Scientist: How does a nanobody grip a largely helical surface where greasy side chains lie among acidic ones and exposed backbone? The target is the tRNA(fMet)-specific endonuclease VapC from Pasteurellaceae.

Target sequence: MYMLDTNTVSYFFRGNANVVAKLKSINPERLCISSVTAAELVYGVAKRNNGQLSQFLDYFLSSVKVLDWNYRCAELYGKLRAEMEKMAK

Starting nanobody: QVQLQESGGGLVQAGGSLRLSCAASGSDVKYGRKGWYRQAPGKQREFVAISSRLTIKYAGSVKGRFTISRDNAKNTVYLQMNSLEPEDTAVYYCNVDNLFGNYWGQGTQVTVSA

The two are predicted to dock like this:
């Protein structure tokens, strides 16, 4: 399960070739975002009042699974981040 | 293997109703903007209705008469067509558009007689 964060989605919106290729290669059932990330994206797009950006957000949010943020999501995120920090010396 | 399958088309009198169904199978079409387009003989395919996470939109010519809906448990999208007119005669296509691709069904014929 790949949980995308706001930064990765931002790179996708800007057309970063590596991020675009990576996201398109992932099995759709393994790709998700949290509802908190979705809210951050909606807020950021709403502030810009840009119709093209709003359409990209709709296209993106329609294409991925959106998970409700709950304790299980916080637990998975916390454990994953801790593992990545151990590997990063 | 067919990923999108339309059904529910047929012949109906003007003023009548039909409900189109589009059954989706496979992971590539599970999520996305889902909609209906139609193509009358000799014309380009035209937008009818779309359902996305943030919006529902209709072509002006069908607004108030057609309703798009979903049953996510069945991976099915519907088009309820009321107050049908001869001008609605066309092949109706189901569409799923997402970051993985743009997918189309085979189409179902709707014929509205005067």
């Amino acid at each position: 399960m790949y949980m995308l964060d706001t930064n990765t989605v931002s790179y996708f919106f800007r057309g970063n070739a590596n991020v675009v290729a990576k996201l398109k290669s992932i099995n759709p059932e393994r790709l998700c975002i949290s509802s908190v990330t979705a809210a951050e994206l909606v807020y950021g797009v709403a502030k810009r009042n840009n119709g093209q950006l709003s359409q990209f957000l709709d296209y993106f949010l329609s294409s991925v699974k959106v998970l409700d943020w709950n304790y299980r999501c916080a637990e998975l995120y916390g454990k994953l981040r801790a593992e990545m920090e151990k590997m990063a010396k | 293997q067919v990923q999108l399958q339309e059904s529910g088309g047929g012949l109906v009198q003007a003023g009548g109703s039909l409900r189109l169904s589009c059954a989706a199978s496979g992971s590539d079409v599970k999520y996305g903007r889902k909609g209906w387009y139609r193509q009358a003989p000799g014309k380009q395919r035209e937008f009818v209705a779309i359902s996305s996470r943030l919006t529902i939109k209709y072509a002006g010519s069908v607004k108030g008469r057609f309703t798009i809906s979903r049953d996510n448990a069945k991976n099915t999208v519907y088009l309820q067509m009321n107050s049908l007119e001869p001008e609605d005669t066309a092949v109706y296509y189901c569409n799923v558009d997402n970051l993985f691709g743009n997918y189309w069904g085979q189409g179902t014929q709707v014929t509205v007689s005067a």

Colleague: Every structure and outcome here comes from computation, with nothing measured. Numbering runs sequentially along each chain, without an antibody scheme. Each mutant is made from, and compared with, the best design so far, the reference.

Scientist: Take the binder's lysine 30 to arginine, in CDR1. The lysine only grazes target Glu29.

Colleague: The rank is about the same, so lysine stays. Arginine forms a salt bridge with Glu29, perhaps too exposed to water to add much.

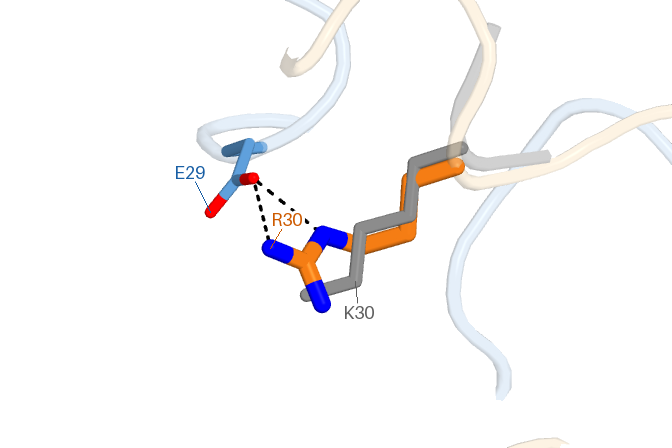
Lysine 30 to arginine beside target Glu29, with the old side chain gray, the new one orange and target residues blue. Throughout, dashed lines are the polar contacts of just the one model drawn; some don't hold up in repeat predictions, and the text doesn't count them.

Scientist: And glycine 32 to arginine? This CDR1 glycine hydrogen-bonds to target Ser62, backbone to backbone.

Colleague: Predicted binding is weaker. The mutant has no reliable placement on the target; possibly the backbones meet too closely to accommodate a large side chain.

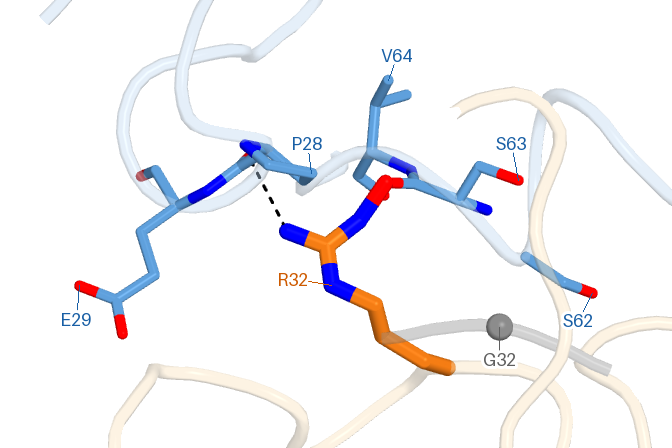
Glycine 32 to arginine near target Ser62, Ser63 and Val64.

Scientist: What about serine 27 to leucine with arginine 53 to glutamine? Ser27 in CDR1 touches target Glu29. Arg53 in CDR2 hydrogen-bonds to the target backbone at Leu61 and Val64, and also contacts Ser62 and Val66.

Colleague: That mutant ranks far lower, and its contacts are too uncertain to read. I suspect the loss of arginine's network, but either mutation could be responsible.

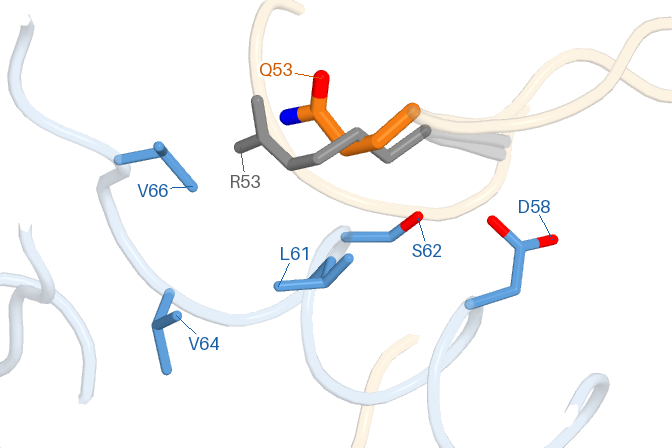
Arginine 53 to glutamine near target Leu61, Ser62, Val64 and Val66.

Scientist: Consider aspartate 28 to leucine in CDR1 and phenylalanine 100 to tryptophan in CDR3. The aspartate skims target Pro28, and the phenylalanine rests against it.

Colleague: Predicted binding is stronger, and this becomes the reference. Binder Leu28 and Tyr31 now press on Pro28. Trp100 touches target Lys24, Pro28, Leu31 and Ser63, and hydrogen-bonds to the backbone at Lys24 and Ile26. Broader nonpolar coverage and the indole NH probably help, though the mutations' shares are unknown.

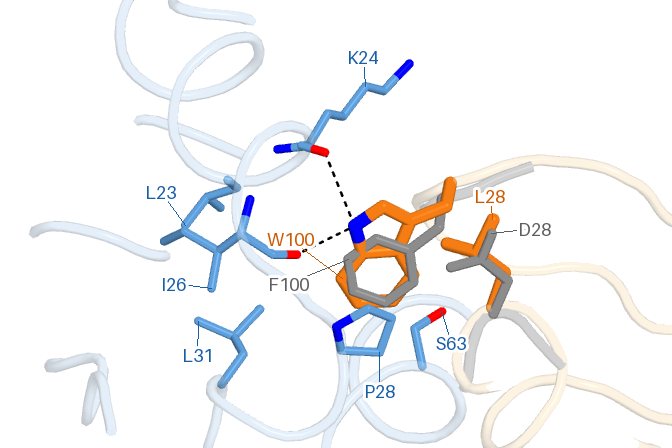
Phenylalanine 100 to tryptophan and aspartate 28 to leucine around target Lys24, Ile26 and Pro28.

Scientist: Next door in CDR3, leucine 99 to isoleucine? The leucine lies against target Phe12, Tyr59, Phe60 and Ser63, and its backbone hydrogen-bonds to Tyr59 and Ser63.

Colleague: By the model, this mutant is more likely to bind, so Ile99 joins the reference. It loses the Phe60 contact and the Tyr59 hydrogen bond while keeping the rest, so the contacts don't explain the gain. Branching nearer the backbone may suit the loop's shape.

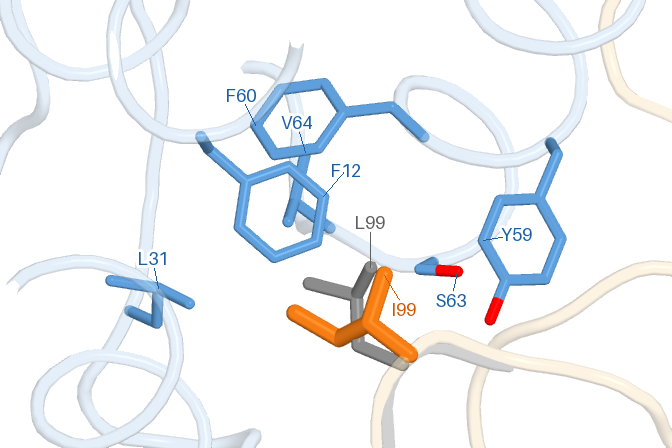
Leucine 99 to isoleucine among target Phe12, Tyr59, Phe60 and Ser63.

Scientist: How about threonine 55 to serine with isoleucine 99 to valine? Thr55 in CDR2 brushes target Asp58, and Ile99 meets target Phe12, Tyr59 and Ser63.

Colleague: The pair ranks lower. Both positions keep their partners, but each loses a carbon, which may loosen the fit.

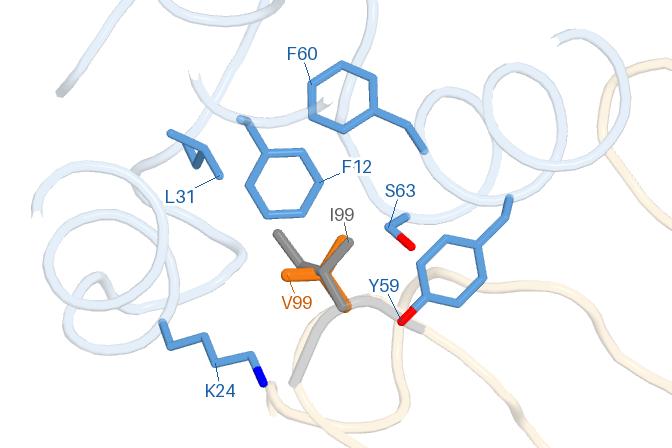
Isoleucine 99 to valine near target Phe12, Lys24, Tyr59 and Ser63.

Scientist: Then asparagine 98 to tryptophan with isoleucine 99 to serine? Asn98 touches target Ser63 and hydrogen-bonds through its backbone to target Tyr59, beside the aromatic patch Ile99 covers.

Colleague: Predicted binding is much weaker, and no dependable complex emerges. Serine probably covers that patch poorly, and tryptophan may crowd the loop.

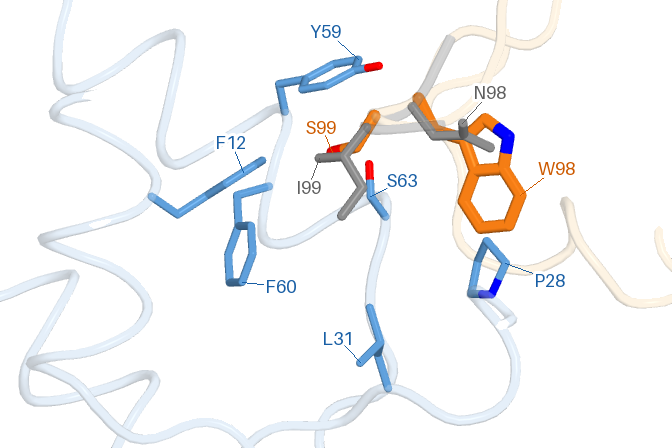
Isoleucine 99 to serine and asparagine 98 to tryptophan near target Phe12, Tyr59 and Ser63.

Scientist: What does arginine 53 to glycine do alone? That side chain reaches the target backbone at Leu61 and Val64.

Colleague: It ranks lower. Gly53 makes no lasting contact, and binder Leu54 lets go of target Asp58, although Ile99 gains contacts with target Tyr59 and Phe60. Arginine seems to anchor CDR2.

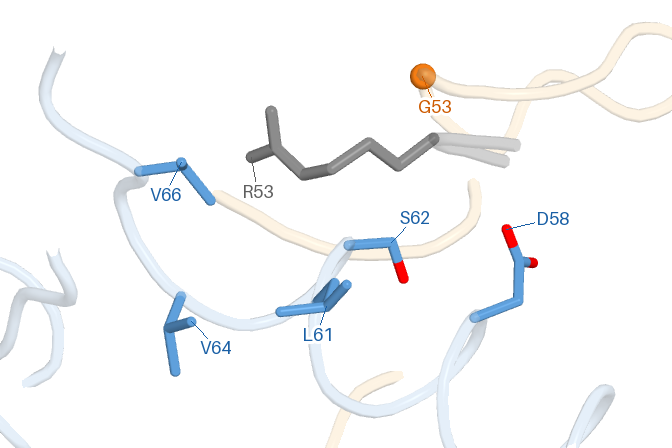
Arginine 53 to glycine near target Asp58, Leu61 and Val64.

Scientist: And isoleucine 99 to valine by itself, where isoleucine sits on target Phe12, Tyr59 and Ser63?

Colleague: The model makes it less likely to bind. Valine has the same partners and the same early branch, so isoleucine's extra carbon probably fills useful space.

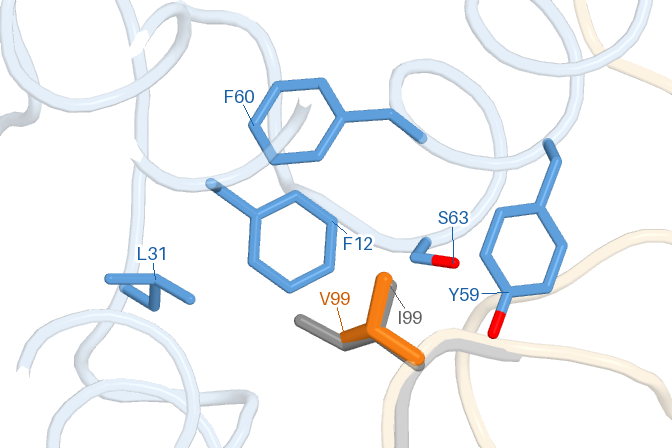
Isoleucine 99 to valine facing target Phe12, Tyr59 and Ser63.

Scientist: What of glycine 32 to histidine, at the backbone hydrogen bond with target Ser62?

Colleague: It ranks far lower. That bond survives, and new contacts include a salt bridge from binder Arg33 to target Asp58. But Tyr31 leaves target Pro28, and Lys30 loses the salt bridge it makes to target Glu29 in the current reference. Making room for the ring probably shifts CDR1.

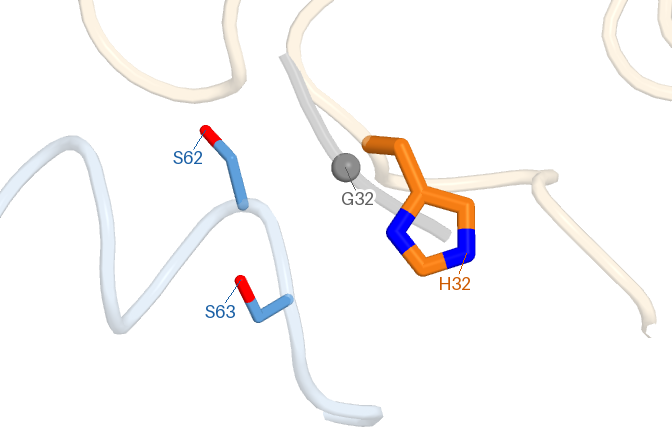
Glycine 32 to histidine beside target Ser62 and Ser63.

Scientist: Take leucine 28 to glutamate with lysine 30 to serine. The leucine covers target Pro28, and the lysine pairs with target Glu29.

Colleague: Predicted binding weakens. Ser30 hydrogen-bonds to Glu29, but the new glutamate hardly reaches Pro28, and binder Tyr31 loses that proline. Reduced nonpolar contact and a more negative loop near an acidic residue could both contribute.

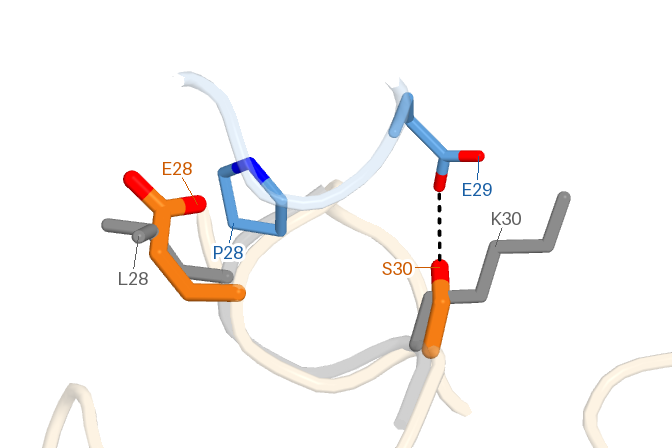
Lysine 30 to serine and leucine 28 to glutamate beside target Pro28 and Glu29.

Scientist: How do arginine 33 to lysine, in CDR1, and asparagine 98 to histidine fare? Both old residues contact target Tyr59, and Asn98 also touches target Ser63.

Colleague: This mutant is far less likely to bind, by the model. Both positions keep Tyr59, but His98 misses Ser63, and binder Lys30 and Tyr31 lose target Glu29 and Pro28, respectively. CDR2 and Ile99 gain contacts, so the binder may settle differently at CDR1's expense.

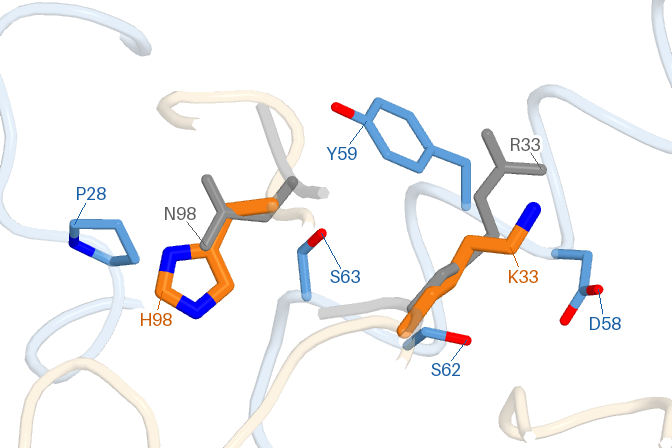
Arginine 33 to lysine and asparagine 98 to histidine near target Asp58, Tyr59 and Ser63.

Scientist: And tyrosine 31 to aspartate with isoleucine 99 to methionine? Tyr31 spans target Pro28, Ser63 and Lys65, while Ile99 occupies the aromatic patch.

Colleague: Predicted binding is far weaker. Met99 keeps isoleucine's partners and adds target Phe60, whereas Asp31 holds nothing consistently. The missing ring is a plausible cause, though methionine's flexibility may also cost something.

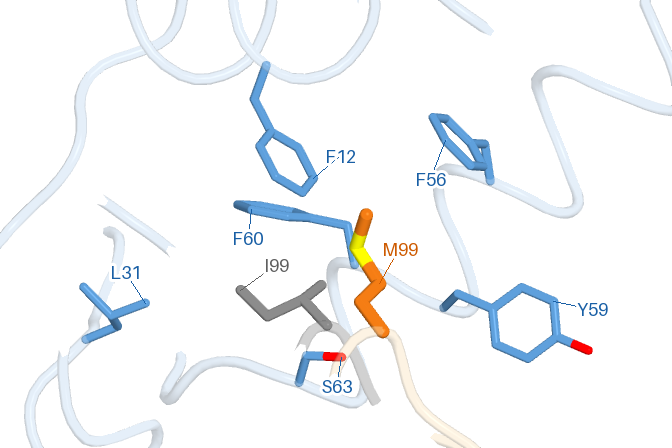
Isoleucine 99 to methionine among target Phe12, Tyr59, Phe60 and Ser63.

Scientist: What about serine 27 to threonine with arginine 33 to asparagine? Here the serine touches target Pro28 and Glu29, and the arginine leans on target Tyr59.

Colleague: The rank is essentially unchanged, and the reference stands. Thr27 keeps serine's contacts, while Asn33 trades Tyr59 for a hydrogen bond to target Ser62. That bond and new ones elsewhere may offset the loss.

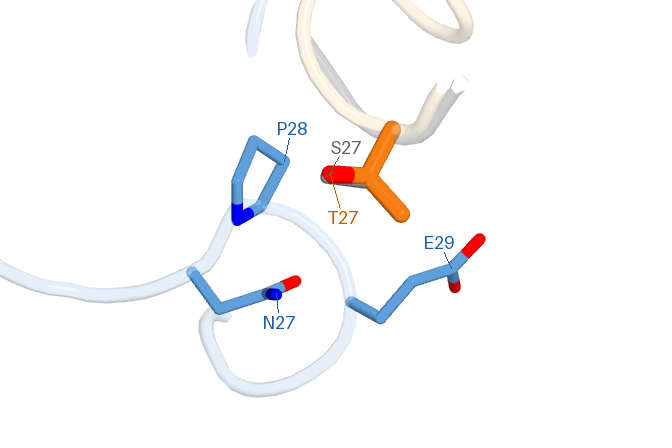
Serine 27 to threonine beside target Asn27, Pro28 and Glu29.

Scientist: In CDR2, consider serine 52 to glycine with threonine 55 to histidine. The serine hydrogen-bonds to target Asp58, which the threonine scarcely meets.

Colleague: This mutant ranks higher and becomes the reference. Gly52 makes only glancing contact, but His55 hydrogen-bonds to target Ser54 and lies against Asp58. Binder Arg33 also reaches Asp58, and binder Leu54 gains contact with target Leu57 and Leu61. Histidine's reach and glycine's flexibility may together seat the loop better.

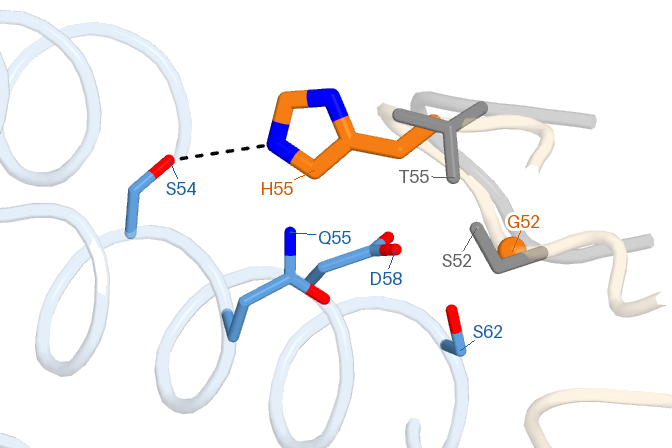
Threonine 55 to histidine and serine 52 to glycine near target Ser54, Asp58 and Ser62.

Scientist: Then lysine 30 to arginine with isoleucine 99 to phenylalanine? Lys30 pairs with target Glu29, and Ile99 touches target Phe12, Tyr59 and Ser63.

Colleague: Predicted binding is weaker. Arg30 keeps the salt bridge, but Phe99 loses Tyr59, and binder Tyr31 slips off target Pro28. Since arginine alone is neutral in the starting design, I suspect the rigid ring fits poorly.

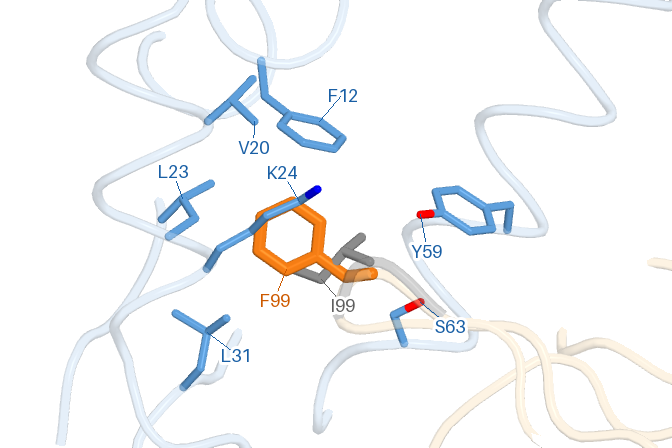
Isoleucine 99 to phenylalanine near target Phe12, Tyr59 and Ser63.

Scientist: In CDR3, what of aspartate 97 to glutamate with asparagine 102 to aspartate? Asp97 touches target Tyr59, and Asn102 has no regular partner.

Colleague: By the model it is about as likely to bind, so neither mutation is kept. Glu97 still touches Tyr59 and Asp102 stays free, which may explain the tie, although binder Arg33 gains a salt bridge to target Asp58.

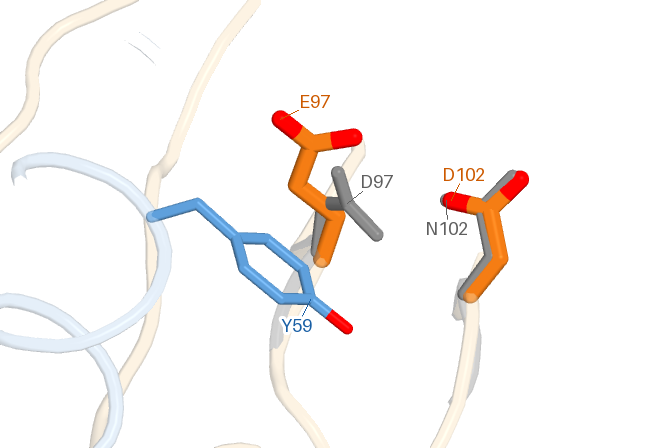
Aspartate 97 to glutamate and asparagine 102 to aspartate, with target Tyr59.

Scientist: And arginine 53 to tyrosine with leucine 54 to lysine? Arg53 hydrogen-bonds to the target backbone, and Leu54 nestles against target Leu57, Asp58 and Leu61.

Colleague: It ranks lower. Tyr53 preserves the packing but loses the hydrogen bonds to target Leu61 and Val64. Lys54 keeps only its backbone bond to Asp58, and binder His55 loses target Ser54. Tyrosine probably cannot mimic arginine's hydrogen-bond donors, and a charged lysine may suit the target's leucines poorly.

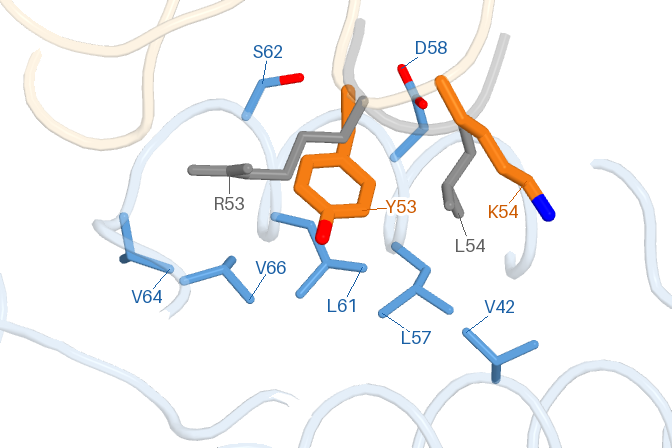
Arginine 53 to tyrosine and leucine 54 to lysine near target Leu57, Asp58, Leu61 and Val64.

Scientist: Which design comes out best overall?

Colleague: The one carrying aspartate 28 to leucine, serine 52 to glycine, threonine 55 to histidine, leucine 99 to isoleucine and phenylalanine 100 to tryptophan. It ranks far higher than the start, with a confidently predicted interface.

Final nanobody: QVQLQESGGGLVQAGGSLRLSCAASGSLVKYGRKGWYRQAPGKQREFVAISGRLHIKYAGSVKGRFTISRDNAKNTVYLQMNSLEPEDTAVYYCNVDNIWGNYWGQGTQVTVSA

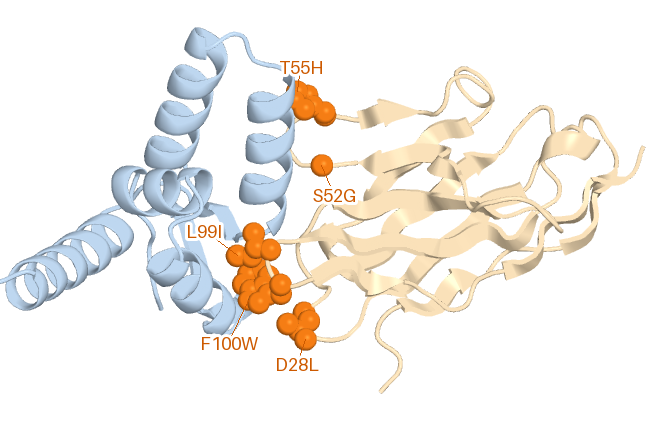
The final complex, with the target pale blue, the binder pale orange and side chains that differ from the start as orange spheres.

Scientist: So what does this target want from a binder?

Colleague: The predictions favor closely fitted nonpolar side chains alongside hydrogen bonds to the target backbone. In CDR3, that means isoleucine at 99, ahead of leucine or valine, against target Phe12 and Tyr59. Around target Pro28 they favor binder Trp100 and Leu28 as a pair, joined by Tyr31. CDR1 does best with tiny Gly32 against target Ser62, and accepts lysine or arginine at 30, opposite target Glu29. In CDR2, they favor Arg53 reaching the target backbone, nonpolar Leu54 on the target's leucines, and Gly52 together with His55 near target Asp58.

They argue against bulk at binder position 32, removing the side chain at 53, and shrinking 99. Acidic residues at 28 or 31, lysine at 54 and rings at 98 or 99 also look unfavorable, though each appears only alongside another mutation. An added salt bridge need not strengthen predicted binding; fitting all three loops at once seems to matter more.